# Nanobody variants against an Aeromonas DUF6979 family protein

Target, an Aeromonas DUF6979 family protein (possibly a single domain): MNKTVYGLAAVEAAGLVSFGTKPREAWDMAVKDLSASARAKGCPRSAFIGLCDMGYVRKSKPIVFDVDELGKNARYAIEAVRILKNSSFNYKADKLWHTVIQESDNPEKQHNGQMHVVMALMDARLIDFSRV

Starting nanobody, numbered sequentially like the target: QVQLVESGGGLVQPGRSLRLSCAASGYDLKYLILAWYRQAPGKQRELVASIFPLGRTFYADSVKGRFTISRDNGKNTVYLQMNSLKPEDTAVYYCNVLFTDYWGQGTQVTVSS

Predicted complex (target, then binder):
Amino acid sequence: MNKTVYGLAAVEAAGLVSFGTKPREAWDMAVKDLSASARAKGCPRSAFIGLCDMGYVRKSKPIVFDVDELGKNARYAIEAVRILKNSSFNYKADKLWHTVIQESDNPEKQHNGQMHVVMALMDARLIDFSRV
Amino acid sequence: QVQLVESGGGLVQPGRSLRLSCAASGYDLKYLILAWYRQAPGKQRELVASIFPLGRTFYADSVKGRFTISRDNGKNTVYLQMNSLKPEDTAVYYCNVLFTDYWGQGTQVTVSS
């Protein structure tokens, strides 16, 4: 399975957000020509939308100011970005996920594309670290 | 660090075509939003075209139908095909990773009789 498709979708959607498209619409537009399973995958979608709703994506409008108001997949993405802000070390998605999940109720859980969203946005310079 | 090098500019007569290239190094273009900007003397730099990772493109109204942005991920290169050139297309053309300060040095395009 090509996990990088969710990273490509995230960068595509973030570009649409920067031109004024709302985050939910931007994600749905970005994935519309991908497979049915990719279009239906909730974890990367929730991660992207949560990052936008907190204002962590460039040009996104913050509408949530307390991470505890977000669903779990969005909170994982927020935590991942906060780890990246405070680190000089280059992370890969699996190591980043391990750091995010290690203190949770289920540290054996695997991520389902949400770390690919975070890593792709970070690498494309689409995270606004001044807001993190 | 991403480095961008433009080429393909020159002096051409109105109605002719040019193809600009922008070779990137330091990062895989596949994951980036890439853009061409231009700046004519005495004017602000303006967005000409952009291309997104899944192939979505945007064009300024002044170039729509005449210019085509494309990418070759295998060569890590983005292109601007400029057809039906007009004197008002005269400018320095810059390659850019959108939302970053990664800019090429620019390539001059001059359209004149």

All structures and binding changes were computed, not measured.

## P53L and G55Q

In the binder's CDR2, Pro53 rested against target Leu8 and Val11, while Gly55 grazed Glu12. With P53L and G55Q, the design was predicted to bind much less strongly than its parent, the starting nanobody. Leu53 kept proline's partners and added a backbone hydrogen bond to Glu12, but binder Leu54 lost Leu8 and Ala9. Replacing rigid proline and flexible glycine may have reshaped the loop.

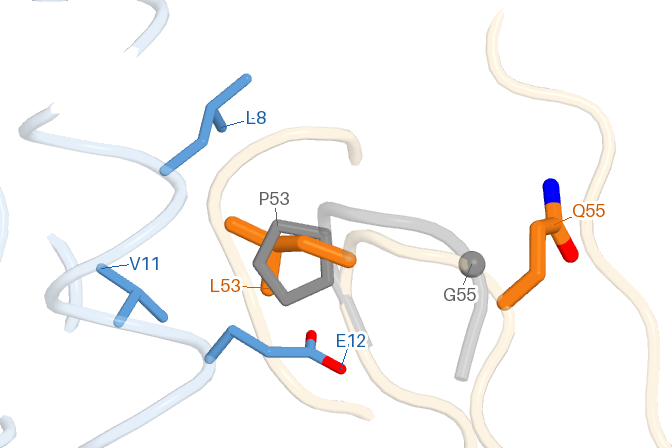
P53L and G55Q beside target Leu8, Val11 and Glu12, with old side chains gray, new ones orange and target residues blue. In every panel, a dashed line is a polar contact in that particular model; the text counts only contacts that most of the models share.

## R56Y and F99L

Binder Arg56 formed a salt bridge with target Glu12, touched Leu16 and hydrogen-bonded to the Met29 backbone. Phe99 in CDR3 contacted target Ser18, Arg58 and Leu126. R56Y with F99L was a predicted improvement and became the parent. Tyr56 made a backbone hydrogen bond to Glu12 and lay against Leu16 and Phe19, while Leu99 added Lys59. Nonpolar packing possibly outweighed the lost salt bridge.

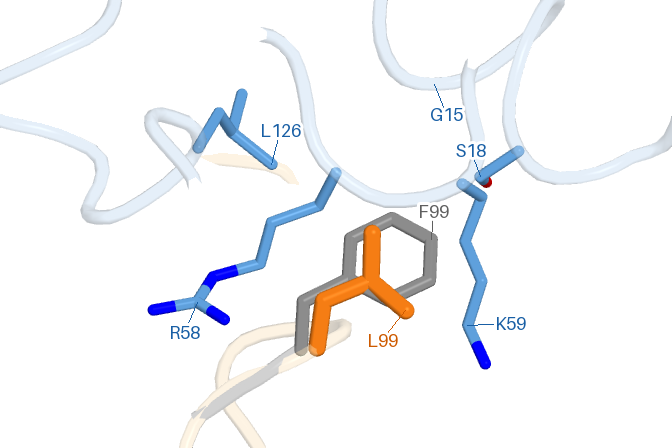
F99L beside target Ser18, Arg58, Lys59 and Leu126.

## F52N and L54Y

Binder Phe52 covered target Glu12, Gly15, Leu16 and Phe19. Leu54 touched Leu8, Ala9 and Glu12, with a backbone hydrogen bond to the last. On this prediction, F52N and L54Y would make binding much weaker. No reliable complex emerged; tyrosine may have been too bulky for leucine's place against the helix.

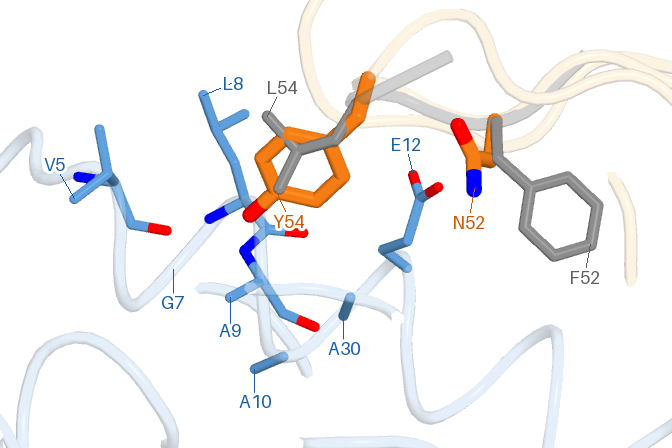
F52N and L54Y laid onto the parent's pose, near target Leu8, Ala9 and Glu12.

## F52Q, L54S and Y102D

Binder Phe52 and Leu54 lay along that same helix, while CDR3 Tyr102 touched and hydrogen-bonded to target Arg125. Modeling suggested that, upon F52Q, L54S and Y102D, the binder lost much of its affinity. Its placement was uncertain, perhaps because all three changes removed hydrophobic surface.

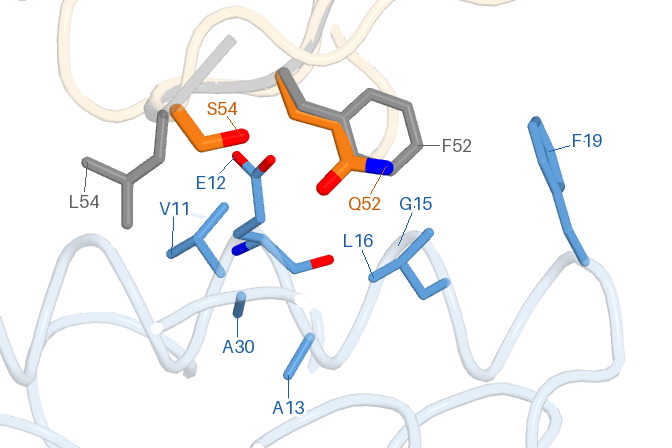
F52Q and L54S laid onto the parent's pose, near target Glu12, Leu16 and Phe19.

## L29V and F52L

Binder Leu29 in CDR1 had no lasting partner, whereas Phe52 spanned target Glu12 to Phe19. With L29V and F52L, the design was expected to bind about as strongly, and the parent stayed. Leu52 lost Phe19 but kept Glu12, Gly15 and Leu16, suggesting that the ring was dispensable.

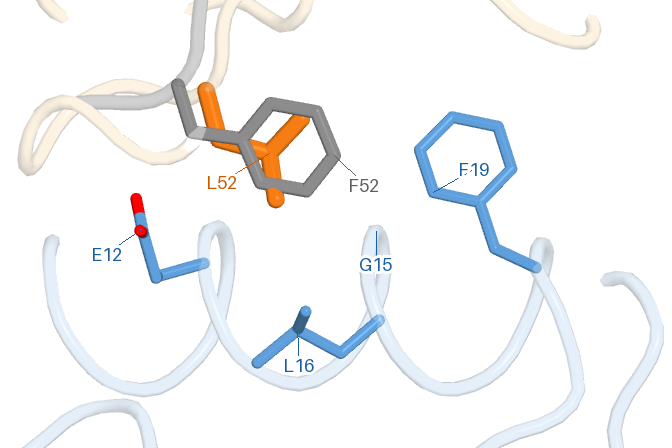
F52L beside target Glu12, Gly15, Leu16 and Phe19.

## F52G, L98Y and T100S

Binder Phe52 lay across the target helix; in CDR3, Leu98 touched target Phe19 and Thr100 touched Arg125. F52G, L98Y and T100S together were a computed improvement, giving a new parent. Tyr98 kept Phe19 and both touched and hydrogen-bonded to Ser18, while Ser100 kept Arg125. Gly52 only brushed Glu12, but binder Pro53 now contacted that residue and Gly55 made a backbone hydrogen bond to it. A closer CDR2 fit and the added aromatic ring could both have helped.

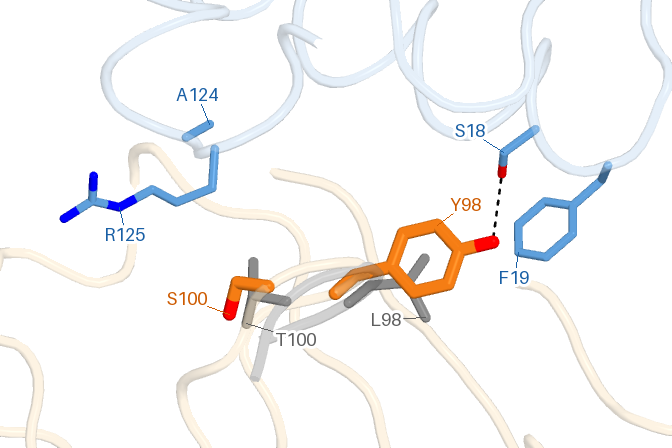
L98Y and T100S beside target Ser18, Phe19 and Arg125.

## G52R, L54V and Y56N

Binder Gly52 grazed target Glu12, Leu54 touched Leu8, Ala9 and Glu12, and Tyr56 touched Glu12 and Leu16. On this prediction, G52R, L54V and Y56N would weaken binding sharply. No dependable pose resulted. Arginine may have crowded the helix while the shorter valine and asparagine gave up packing.

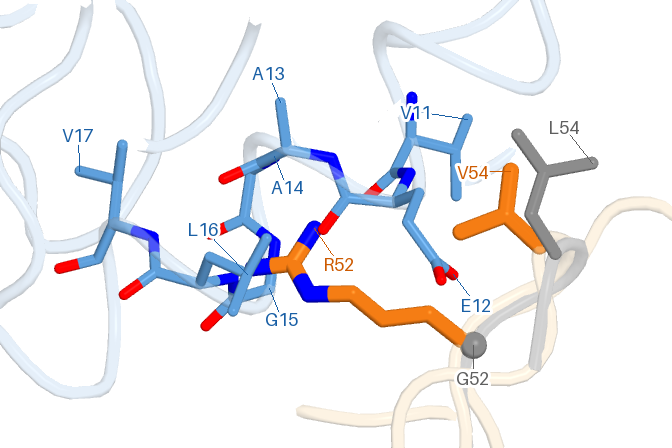
G52R and L54V laid onto the parent's pose, near target Glu12, Gly15 and Leu16.

## Y27K, P53S and L54Y

Binder Tyr27 in CDR1 scarcely reached target Asp123, while Pro53 and Leu54 together covered Leu8, Ala9, Val11 and Glu12. Modeling suggested a large loss of affinity upon Y27K, P53S and L54Y. The complex could not be placed reliably, as with every design that had replaced Leu54.

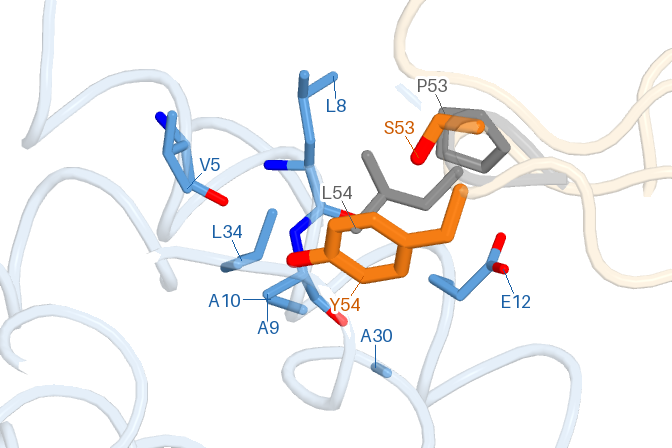
P53S and L54Y laid onto the parent's pose, near target Leu8, Ala9 and Glu12.

## P53M and Y102Q

Binder Pro53 touched target Leu8, Val11 and Glu12, and Tyr102 hydrogen-bonded to Arg125. With P53M and Y102Q, the design was predicted to bind far less strongly. Met53 kept Leu8 and made a backbone hydrogen bond to Glu12 but lost Val11. Neither Gln102 nor Ser100 held Arg125, so both CDR2 and CDR3 probably suffered.

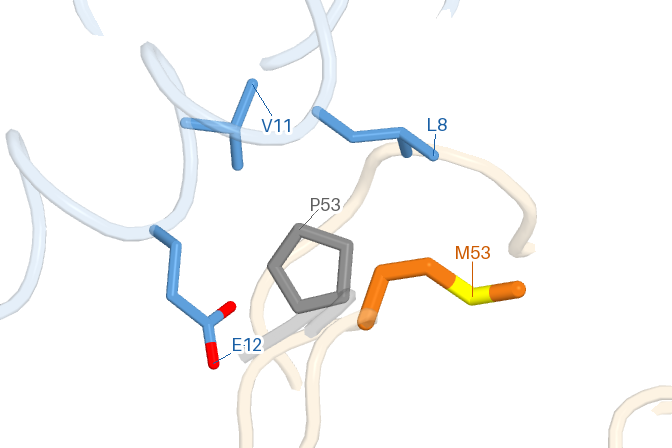
P53M beside target Leu8, Val11 and Glu12.

## L32P, G52L and Y56K

Binder Leu32 in CDR1 touched target Ala124, Gly52 skimmed Glu12, and Tyr56 contacted Glu12 and Leu16. L32P, G52L and Y56K brought essentially no predicted change from the parent, which was kept. Pro32 retained Ala124, Lys56 retained only Leu16, and Leu52 covered Glu12, Gly15 and Leu16. That added packing may have offset losses nearby, where binder Pro53 and Leu54 both left Leu8.

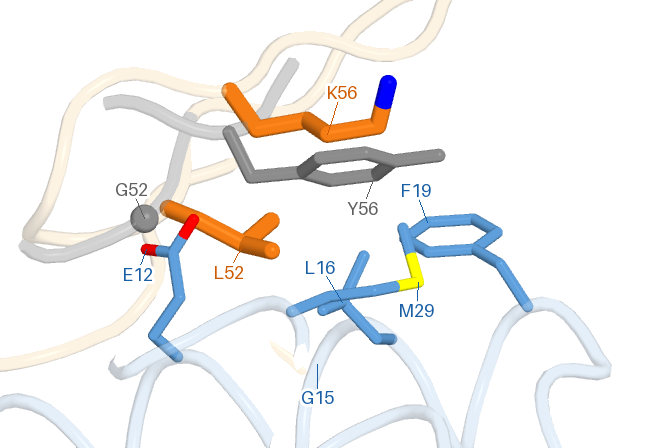
G52L and Y56K beside target Glu12, Gly15 and Leu16.

## Y27F, S50K and S100I

Binder Tyr27 and CDR2 Ser50 had marginal contacts with target Asp123 and Phe19, respectively, and Ser100 touched Arg125. On this prediction, Y27F, S50K and S100I would make binding much weaker. Lys50 met Phe19 and hydrogen-bonded to the Gly15 backbone, and Ile100 kept Arg125. However, binder Ile33 and Leu99 lost Leu126, and Tyr102 lost its hydrogen bond. Partly burying lysine's charge may also have been costly.

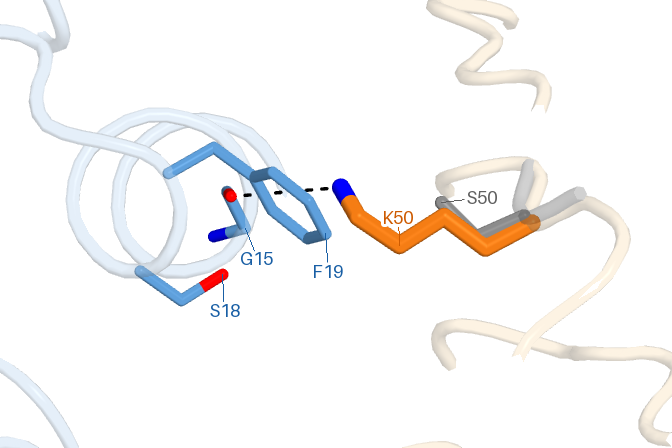
S50K beside target Gly15, Ser18 and Phe19.

## P53H, Y56I and L99W

Binder Pro53 and Tyr56 flanked target Glu12, while Leu99 touched Arg58, Lys59 and Leu126. Modeling suggested that affinity fell steeply upon P53H, Y56I and L99W. No trustworthy pose was obtained; the larger rings at 53 and 99 may have fitted poorly.

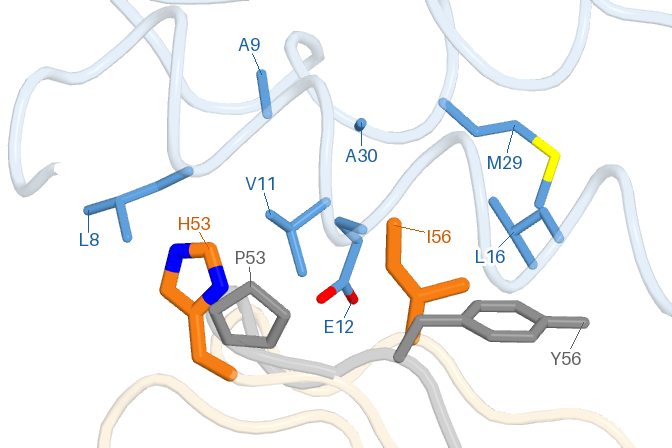
P53H and Y56I laid onto the parent's pose, near target Leu8, Val11, Glu12 and Leu16.

## F58I and Y98L

Binder Phe58 in CDR2 and Tyr98 both touched target Phe19, and Tyr98 also engaged Ser18. With F58I and Y98L, the design was expected to bind less strongly. Both replacements kept Phe19, but the Ser18 contact and hydrogen bond disappeared. Aliphatic side chains probably covered this patch less well than rings.

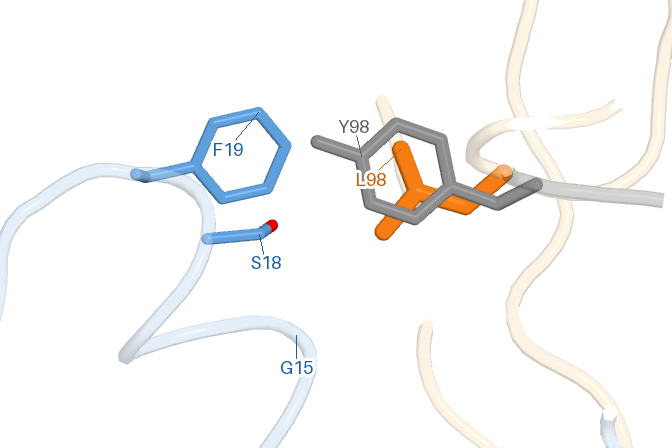
Y98L beside target Gly15, Ser18 and Phe19.

## S50A and G55A

Binder Ser50 grazed target Phe19, and Gly55 made a backbone hydrogen bond to Glu12. S50A with G55A was computed to be about level with the parent, which remained. Ala50 settled against Phe19 while Ala55 lost the hydrogen bond, possibly a balanced exchange.

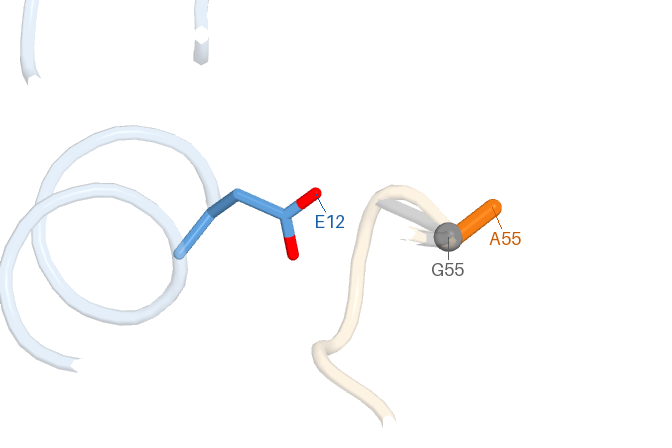
G55A beside target Glu12.

## F58Y and Y98F

Binder Phe58 and Tyr98 shared target Phe19, with Tyr98 hydrogen-bonded to Ser18. On this prediction, F58Y and Y98F would leave binding about the same, so the parent stood. Both rings kept their packing despite the lost hydrogen bond, suggesting that the ring at 98 mattered more than its hydroxyl.

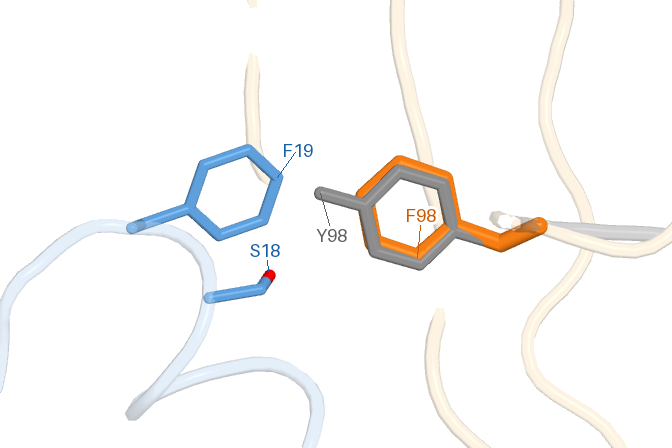
Y98F beside target Ser18 and Phe19.

## Y56I, Y98L and L99F

Binder Tyr56 touched target Glu12 and Leu16, Tyr98 touched Ser18 and Phe19, and Leu99 touched Arg58, Lys59 and Leu126. Modeling suggested that the binder lost affinity upon Y56I, Y98L and L99F. Ile56 added Met29 and Phe99 added Ser18, but Leu98 lost Ser18, and binder Ser100 and Tyr102 both lost Arg125. A shift in CDR3 may have outweighed the gains.

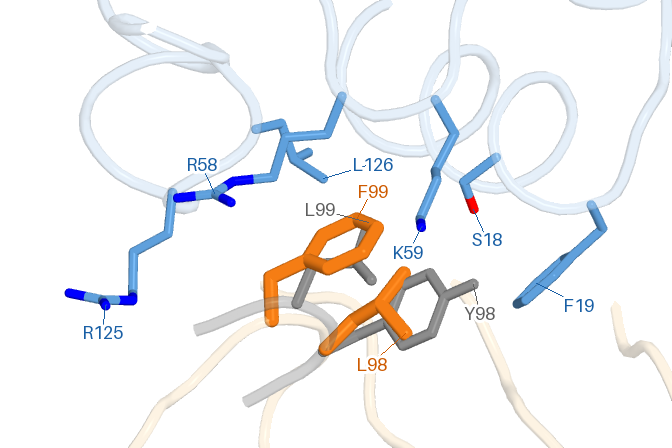
Y98L and L99F beside target Ser18, Phe19 and Arg125.

## Final design and target preferences

The best design carried F52G, R56Y, L98Y, F99L and T100S. It had a confidently modeled interface and was predicted to bind far more strongly than the starting nanobody.

Final sequence: QVQLVESGGGLVQPGRSLRLSCAASGYDLKYLILAWYRQAPGKQRELVASIGPLGYTFYADSVKGRFTISRDNGKNTVYLQMNSLKPEDTAVYYCNVYLSDYWGQGTQVTVSS

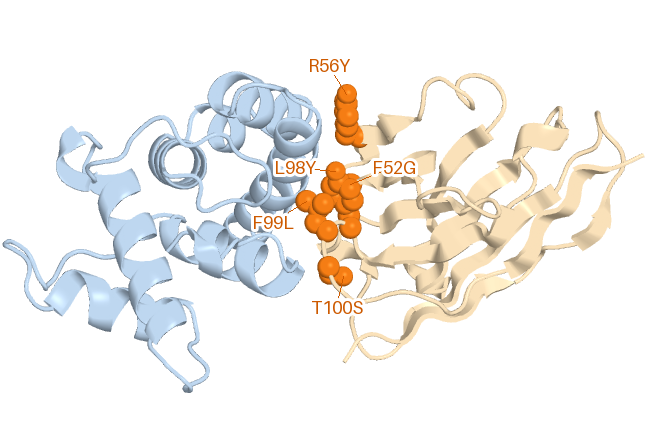
The final complex, with the target pale blue, the binder pale orange and changed side chains as orange spheres.

The predictions favored keeping binder Pro53 and Leu54 against the target helix at Leu8, Ala9, Val11 and Glu12. Every design replacing either fared far worse, although always alongside other changes. Target Glu12 was served by backbone hydrogen bonds from binder residues 54 to 56 and needed no salt bridge. Binder position 52 accommodated glycine, leucine or phenylalanine; polar or charged residues appeared there only in poor designs that also lacked Leu54.

Around target Ser18 and Phe19, the predictions favored aromatic rings at binder positions 58 and 98, with the hydroxyl optional. The best design also placed Tyr56 against target Leu16, Leu99 against Arg58, Lys59 and Leu126, and Ser100 and Tyr102 against Arg125. The results argued against lysine at binder position 50, a return to leucine at 98, and changes that loosened Tyr102's hold on target Arg125.